# Mutating a nanobody against an Actinomycetes nitroreductase

The target is a nitroreductase from Actinomycetes: MDWSRENAEQYMSSGGTEGTEMKGKPVVLLTTVGAKTGKLRKTPLMRVEHNGQYAIVASLGGAPKHPVWYHNVVKNPRVELQDGTVTGDYDAREVFGDEKAQWWERAVAAWPDYADYQQKTDREIPVFVLTPVG

The starting nanobody, numbered sequentially along its chain: QVQLVESGGGSVQAGGSLRLSCAASGYTSYIPAMAWFRQAPGKGDERVAVIFKEPGMTNYADSVKGRFTISQDNAKNTVYLQMNSLKPEDTALYYCASAEEDDDDDPKHNWGQGTQVTVSS

Predicted complex (target, then binder):
């Protein structure tokens, strides 16, 4: 197991309290199935929550290409999300139009840098909404 | 090809401070995580500190918590390790690592050559 994956797992096994020095912004841990390999991939993301649903934002800090996890979610939209000590399964759905605009506003409210990231890139940054399974 | 160049090592007395730098260049893919490792004489590698660039999440080895701080400057593609309250046990070759994202394969790891830190009693 590589050191970057092991470290993300160690962070979340502590209940999401390690690494809080990153300006006190809460984070969640997304687990996706690799689109090519089928291996589980863990990615820390900013927490964007509203009424039991979450948004995950494929910003990569404004990089010109989508993150690898974007392609994983498109191929297999059943994902796991850990928020603090709570872990659950979610179905991911990419949002567009007015629904995306609403979630984008929530994302920027949670992490204002998202607005700057969109200005850095020509790609439209995707947003998925995660709905609890069950 | 990503190249990592460390600087800022040297000799200090116990209780002193040093700041290490690791400059990344030559990357063609996104690098989601960077880390500092150390190797003391006669010991295996120890992962000292990790930073995930987005959202800036950090993690530390228990042996350095409260004394060392990893940080980043995205404009310079550089990560730092601020080492305070240094102890003789912190004497080691300090080197940085990066995890370059690839098409859902395991991350491609790159390693620097390191910079020596020596802490005297």
């Amino acid at each position: 197991m590589d050191w970057s994956r092991e470290n993300a797992e160690q962070y979340m096994s502590s209940g999401g309290t390690e690494g809080t020095e990153m300006k006190g912004k809460p984070v969640v841990l997304l687990t996706t199935v690799g689109a090519k390999t089928g291996k589980l991939r863990k990615t820390p993301l900013m927490r964007v929550e509203h009424n039991g649903q979450y948004a995950i934002v494929a910003s990569l800090g404004g990089a010109p290409k989508h993150p690898v996890w974007y392609h994983n979610v498109v191929k297999n939209p059943r994902v796991e999300l850990q928020d603090g000590t709570v872990t659950g399964d979610y179905d991911a759905r990419e949002v567009f139009g007015d629904e995306k605009a609403q979630w984008w506003e929530r994302a920027v409210a949670a992490w204002p840098d998202y607005a700057d990231y969109q200005q850095k890139t020509d790609r439209e940054i995707p947003v998925f909404v995660l709905t609890p399974v069950g | 090809q990503v190249q990592l160049v460390e600087s800022g090592g040297g000799s200090v007395q116990a209780g002193g401070s040093l700041r290490l730098s690791c400059a990344a260049s030559g990357y063609t893919s996104y690098i989601p995580a960077m880390a500092w490792f150390r190797q003391a004489p006669g010991k295996g590698d120890e992962r000292v500190a990790v930073i995930f660039k987005e959202p800036g999440m950090t993690n530390y080895a228990d042996s350095v918590k409260g004394r060392f701080t990893i940080s980043q400057d995205n404009a310079k593609n550089t990560v730092y390790l601020q080492m305070n309250s240094l102890k003789p046990e912190d004497t080691a070759l300090y080197y940085c690592a990066s995890a370059e994202e690839d098409d859902d394969d395991d991350p491609k790891h790159n390693w620097g050559q390191g910079t020596q830190v020596t802490v005297s009693s």

All structures and binding effects described here are computed predictions, and none has been measured.

## 1. A33K, H109E

A33K in CDR1 and H109E in CDR3 make predicted binding weaker than that of the starting design, which remains the reference. Both original residues touch target W3, and H109 also meets target D2. The variant cannot be placed reliably, but charges beside the tryptophan and an acid near the aspartate are plausible liabilities.

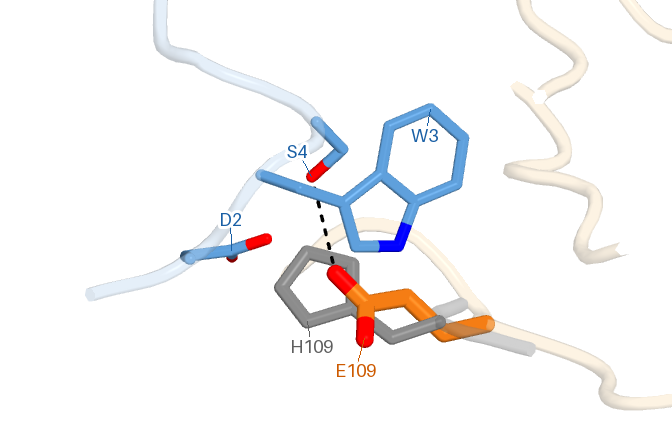
H109E near target D2, W3 and S4, with the old side chain gray, the new one orange and target residues blue. Throughout, dashed lines are the polar contacts of just the one model drawn; the discussion ignores those that don't recur across predictions.

## 2. D105F, H109F

With D105F and H109F in CDR3, predicted binding is about the same, so neither is kept. F105 retains a backbone hydrogen bond to target R41 and adds contact with target K36, V68 and H71. The nanobody shifts: F109 moves to target E9 and M12, while binder A33, A35 and V50 leave target W3. Gains and losses may cancel.

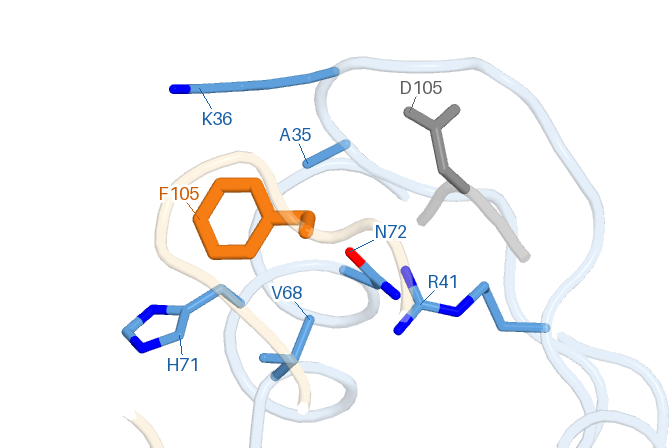
D105F near target K36, R41, V68 and H71, with the old binder overlaid on the new pose.

## 3. E54I, G56L, A99W

Predicted binding weakens with E54I and G56L in CDR2 plus A99W in CDR3, and no dependable pose emerges. Isoleucine cannot reproduce the side-chain hydrogen bonds from E54 to target S59 and the backbone of L60 and G61. Added bulk might also crowd target M22, which G56 grazes, or target W3, where A99 rests.

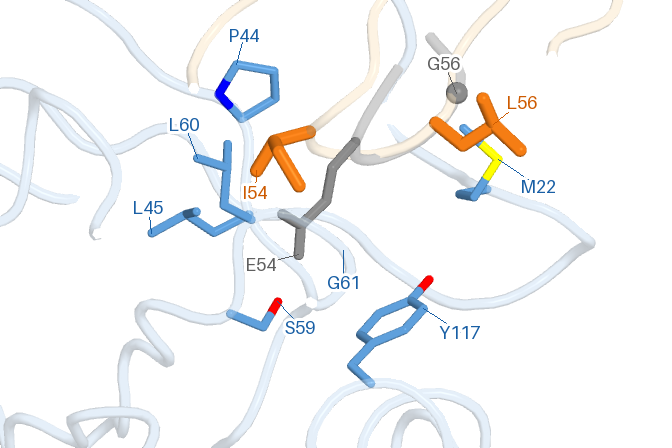
E54I and G56L near target M22, S59, L60 and G61.

## 4. A97P, D104P, D105R

The CDR3 mutations A97P, D104P and D105R give weaker predicted binding. In the reference, A97 touches target W3, D104 hydrogen-bonds to the target backbone from A35 to T37, and both aspartates bond to target R41 through their backbones. The new pose is uncertain; the prolines could distort the loop, and arginine could repel this basic patch.

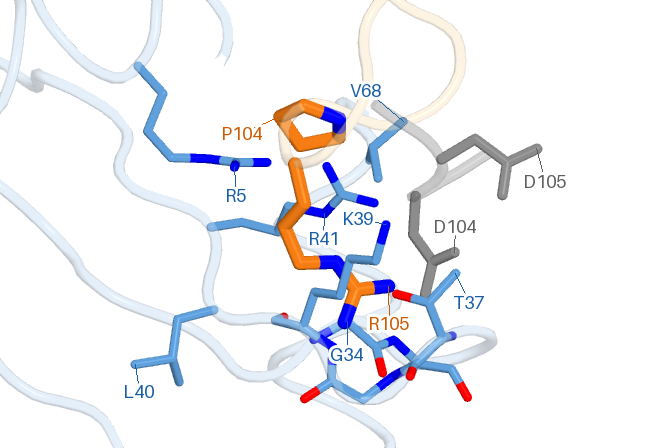
D104P and D105R near target A35, T37 and R41, with the variant overlaid on the earlier pose.

## 5. A33M, F52V, G56S

Combining A33M in CDR1 with F52V and G56S in CDR2 leaves predicted binding essentially unchanged, and the reference stays. M33 extends from target W3 to S4 and N7, and S56 reaches target W111. The smaller V52 gives up the phenylalanine's contacts with target A8 and P44, which may offset those gains.

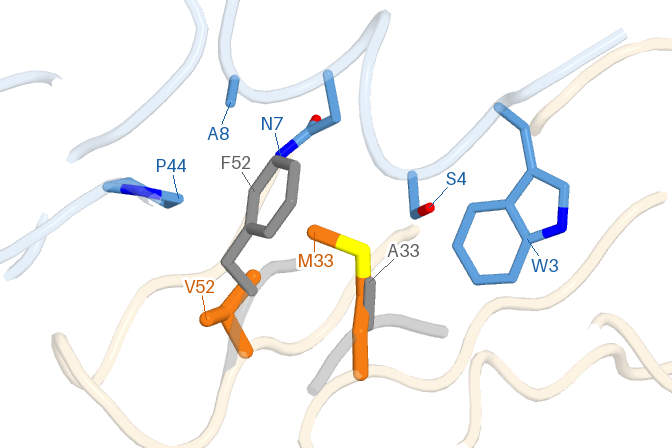
A33M and F52V near target W3, S4, N7, A8 and P44.

## 6. N59T, D104N, D106L

N59T in CDR2, with D104N and D106L in CDR3, makes little difference to predicted binding and is not adopted. Position 59 trades target N7 for Y11. N104 loses the hydrogen bonds to the target's A35–T37 loop, and L106 loses salt bridges to target R5 and R41. A new bridge from binder E101 to target R41 may compensate, as may removing an acid near target D2.

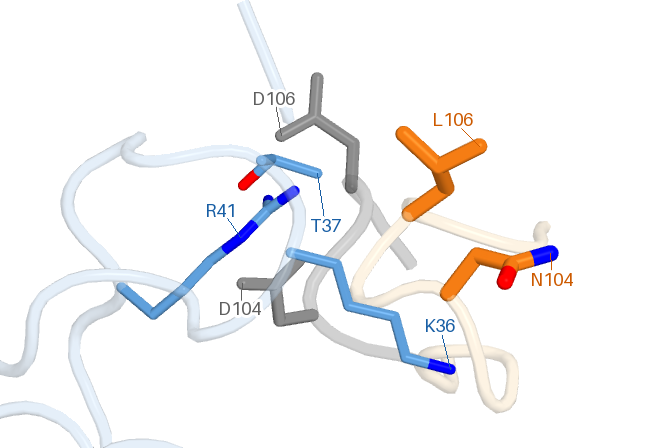
D104N and D106L near target K36, T37 and R41, with the old binder overlaid on the new pose.

## 7. Y30F, E101D, D104E

Predicted binding is stronger with Y30F in CDR1 plus E101D and D104E in CDR3, and this variant becomes the reference. F30 keeps target L60 and adds A63 and P64. The shorter D101 lies against target L60 and V68 and hydrogen-bonds to the V68 backbone. E104 releases the target's A35–T37 loop, so the other mutations look the likelier contributors, though neither is tested alone.

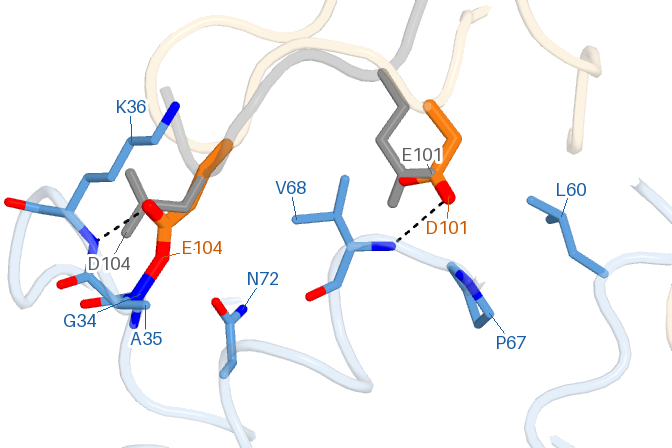
D104E and E101D near target A35, K36, L60 and V68.

## 8. E54Q, D105I

E54Q in CDR2 and D105I in CDR3 make predicted binding far weaker. In the reference, E54 hydrogen-bonds to target S59, Y114 and the L60 backbone, while D105 now forms salt bridges with target K39 and R41. Removing both charges may undermine these sites together, although there is no reliable pose to confirm it.

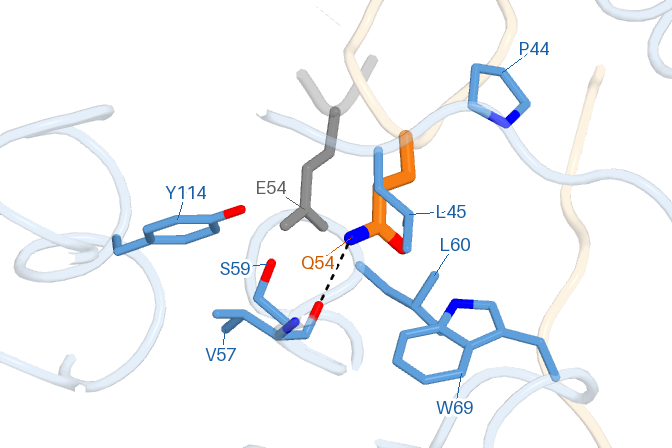
E54Q near target S59, L60 and Y114.

## 9. F30W, F52H, D106Y

F30W, F52H and D106Y, one in each CDR, leave predicted binding level with the reference, which stands. W30 hydrogen-bonds to the backbone of target L60 but loses P64. H52 keeps target P44 and exchanges M12 and G15 for a hydrogen bond to N7. Y106 lies along target K39 and R41, where D106 only skims R41. These new contacts bring no evident net benefit.

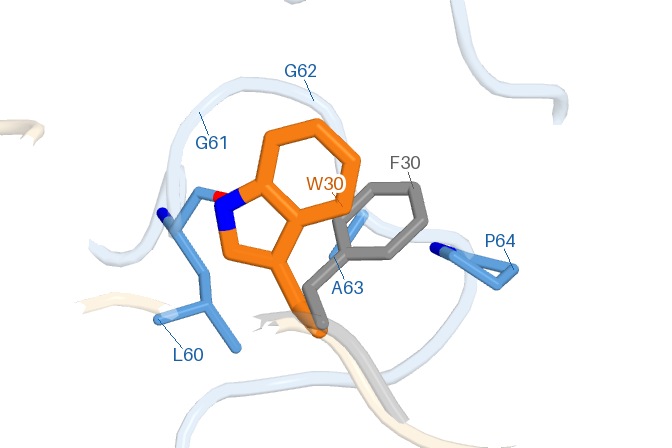
F30W near target L60, G61, A63 and P64.

## 10. A99L, E104R, D105I

Predicted binding is much weaker with A99L, E104R and D105I in CDR3, and the variant's placement is unresolved. In the reference, A99 has no consistent partner, E104 bonds to target R41 through its backbone, and D105 pairs with target K39 and R41. Turning this acidic pair net positive probably suits the basic surface poorly.

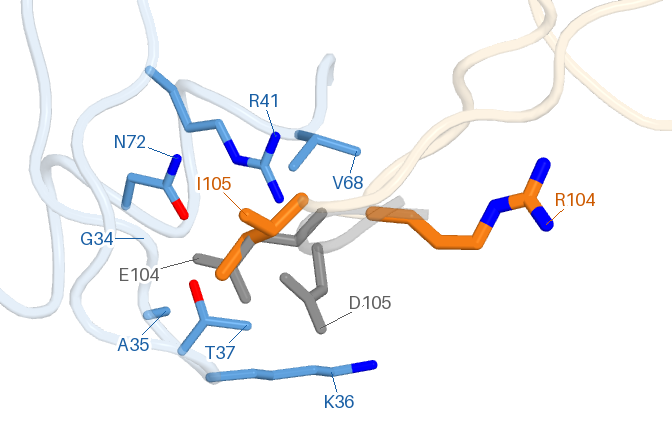
D105I and E104R near target K36, T37 and R41, with the variant overlaid on the earlier pose.

## 11. F30I, E54T, D105E

Across the three CDRs, F30I, E54T and D105E produce no clear change in predicted binding and are not kept. I30 touches target L60 and K65, T54 loses the glutamate's hydrogen bonds, and E105 loses the aspartate's salt bridges. The nanobody repositions, bringing its A33, M57 and P107 against target S4, M22 and R5, respectively, which may make up the difference.

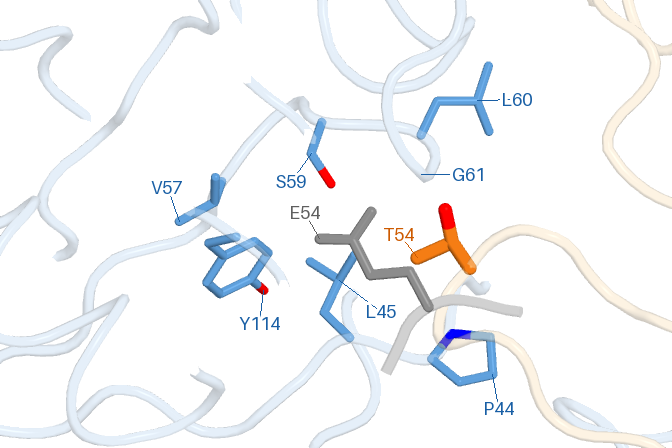
E54T near target P44, S59, L60 and Y114.

## 12. N59Q, E104V, D105W

N59Q in CDR2 with E104V and D105W in CDR3 weakens predicted binding sharply and yields no trustworthy pose. N59 only brushes target E18 and G19, whereas E104 and D105 engage target R41. As in variant 10, losing both acids beside a basic patch is a plausible cause.

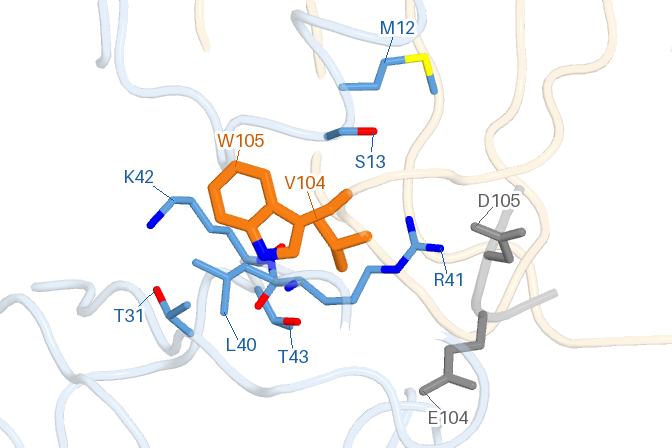
D105W and E104V near target L40, R41 and K42, with the variant overlaid on the earlier pose.

## 13. F52W, P55I

With F52W and P55I in CDR2, predicted binding is far stronger, and both enter the reference. W52 keeps target P44, swaps M12 and G15 for S4 and A8, and hydrogen-bonds to N7. I55 covers the same hydrophobic patch as proline: target V27, P44, L45 and M46. Framework R47 also gains a hydrogen bond to target Q10. Tryptophan combines a broad ring with a hydrogen-bond donor, and isoleucine may fill the patch better, but their contributions cannot be separated.

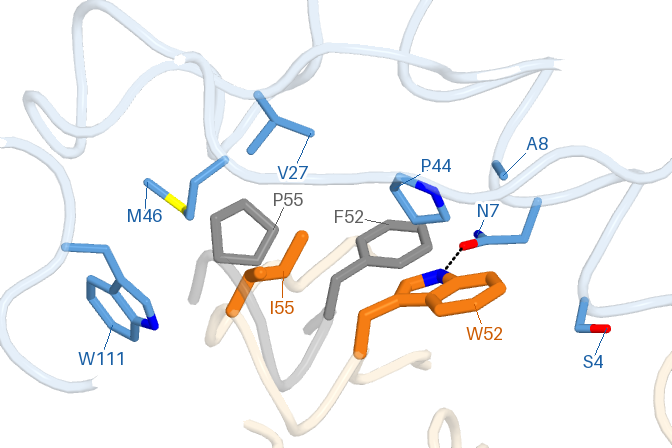
P55I and F52W near target S4, N7, V27, P44 and M46.

## 14. S29F, T58H

S29F in CDR1 and T58H in CDR2 strengthen predicted binding, and both are carried forward. Where serine hardly reaches target L60 and A63, F29 rests against target P64 and K65. Position 58 stays peripheral, moving from target E18 toward E21 and M22. The ring's added packing is the more apparent explanation, though it is not isolated.

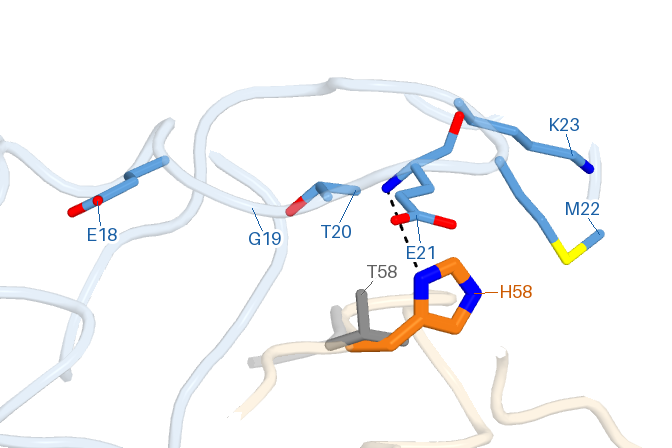
T58H near target E18, E21 and M22.

## 15. A33I, I55E, A97G

Predicted binding becomes far weaker with A33I, I55E and A97G, one in each CDR. E55 loses target V27 and places a charge against nonpolar P44, L45 and M46, which is probably costly. I33 adds target S4, but G97 nearly loses target W3. Framework R47 also parts from target W3, E6 and Q10.

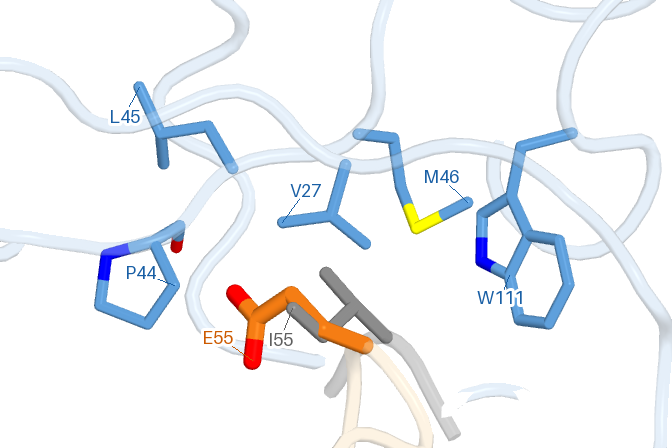
I55E near target V27, P44, L45 and M46.

## 16. M34V, H109K

M34V in CDR1 and H109K in CDR3 give much weaker predicted binding. Position 34 only grazes target W3 either way. H109 sits against target D2 and W3 and hydrogen-bonds to S4 and the M1 backbone, while K109 finds no lasting partner. Losing that fit is a likely cause, although V34 could also disturb the nanobody's core.

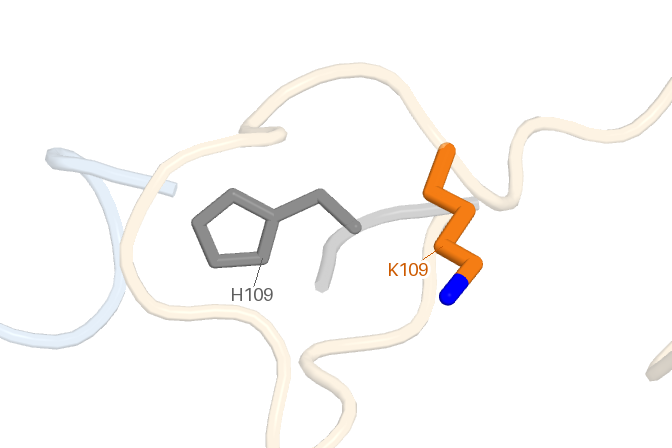
H109K with the old binder overlaid on the new pose and no target residue close enough to draw.

## 17. A35S, D106T

A35S in CDR1 plus D106T in CDR3 leaves predicted binding far weaker, so the reference is unchanged. The nanobody shifts, its residues 33 and 35 lose target W3, and T106 lacks the salt bridge to target R5. Earlier variants tolerate leucine or tyrosine at 106, which points tentatively to the polar serine as a poor neighbor for the tryptophan.

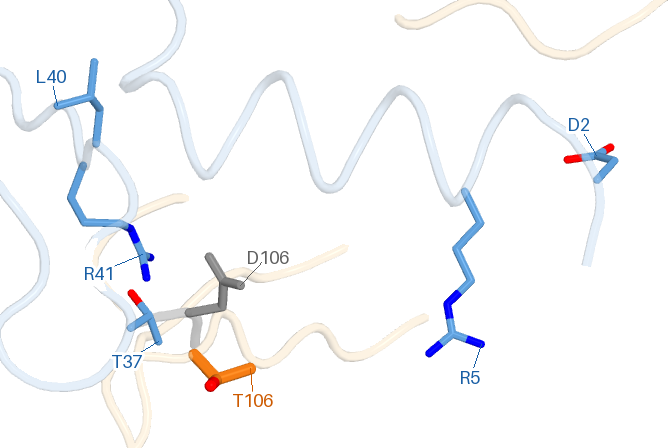
D106T near target D2, R5, T37 and R41.

## What the predictions favor

The best design is variant 14, with far stronger predicted binding than the start and a moderately confident modelled interface. It carries S29F, Y30F, F52W, P55I, T58H, E101D and D104E.

Its sequence is: QVQLVESGGGSVQAGGSLRLSCAASGYTFFIPAMAWFRQAPGKGDERVAVIWKEIGMHNYADSVKGRFTISQDNAKNTVYLQMNSLKPEDTALYYCASAEDDDEDDPKHNWGQGTQVTVSS

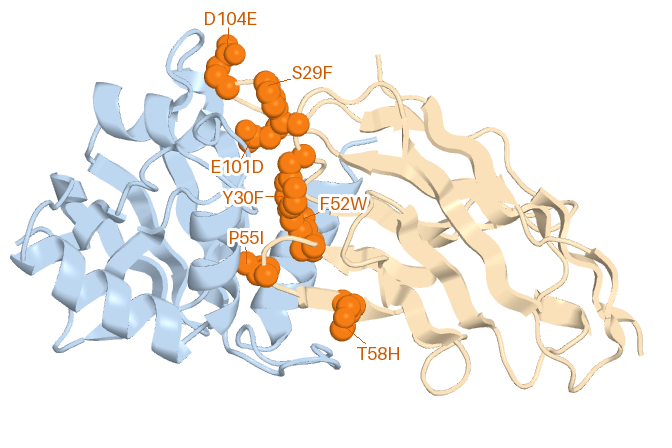
The final complex, with the target pale blue, the binder pale orange and side chains that differ from the start as orange spheres.

The predictions favor a largely nonpolar pocket for target W3, built from binder A33, A35, F37, V50, A97, A99 and W111, with R47 and H109 adding polar bonds nearby. In CDR2, they favor tryptophan at 52, glutamate at 54 for target S59 and L60, and a hydrophobic residue at 55 for target V27 and P44–M46. Phenylalanines at binder 29 and 30 suit the target's L60–K65 loop, and an acidic CDR3, including D101, suits the surface around target K39 and R41.

The predictions disfavor variants that put a charge at binder 33, 55 or 109, serine at 35, or non-acidic residues at both 104 and 105. Some other replacements are tolerated, including threonine at 54 and phenylalanine at 109 in shifted poses. Every variant combines mutations, so these preferences for individual positions remain inferences.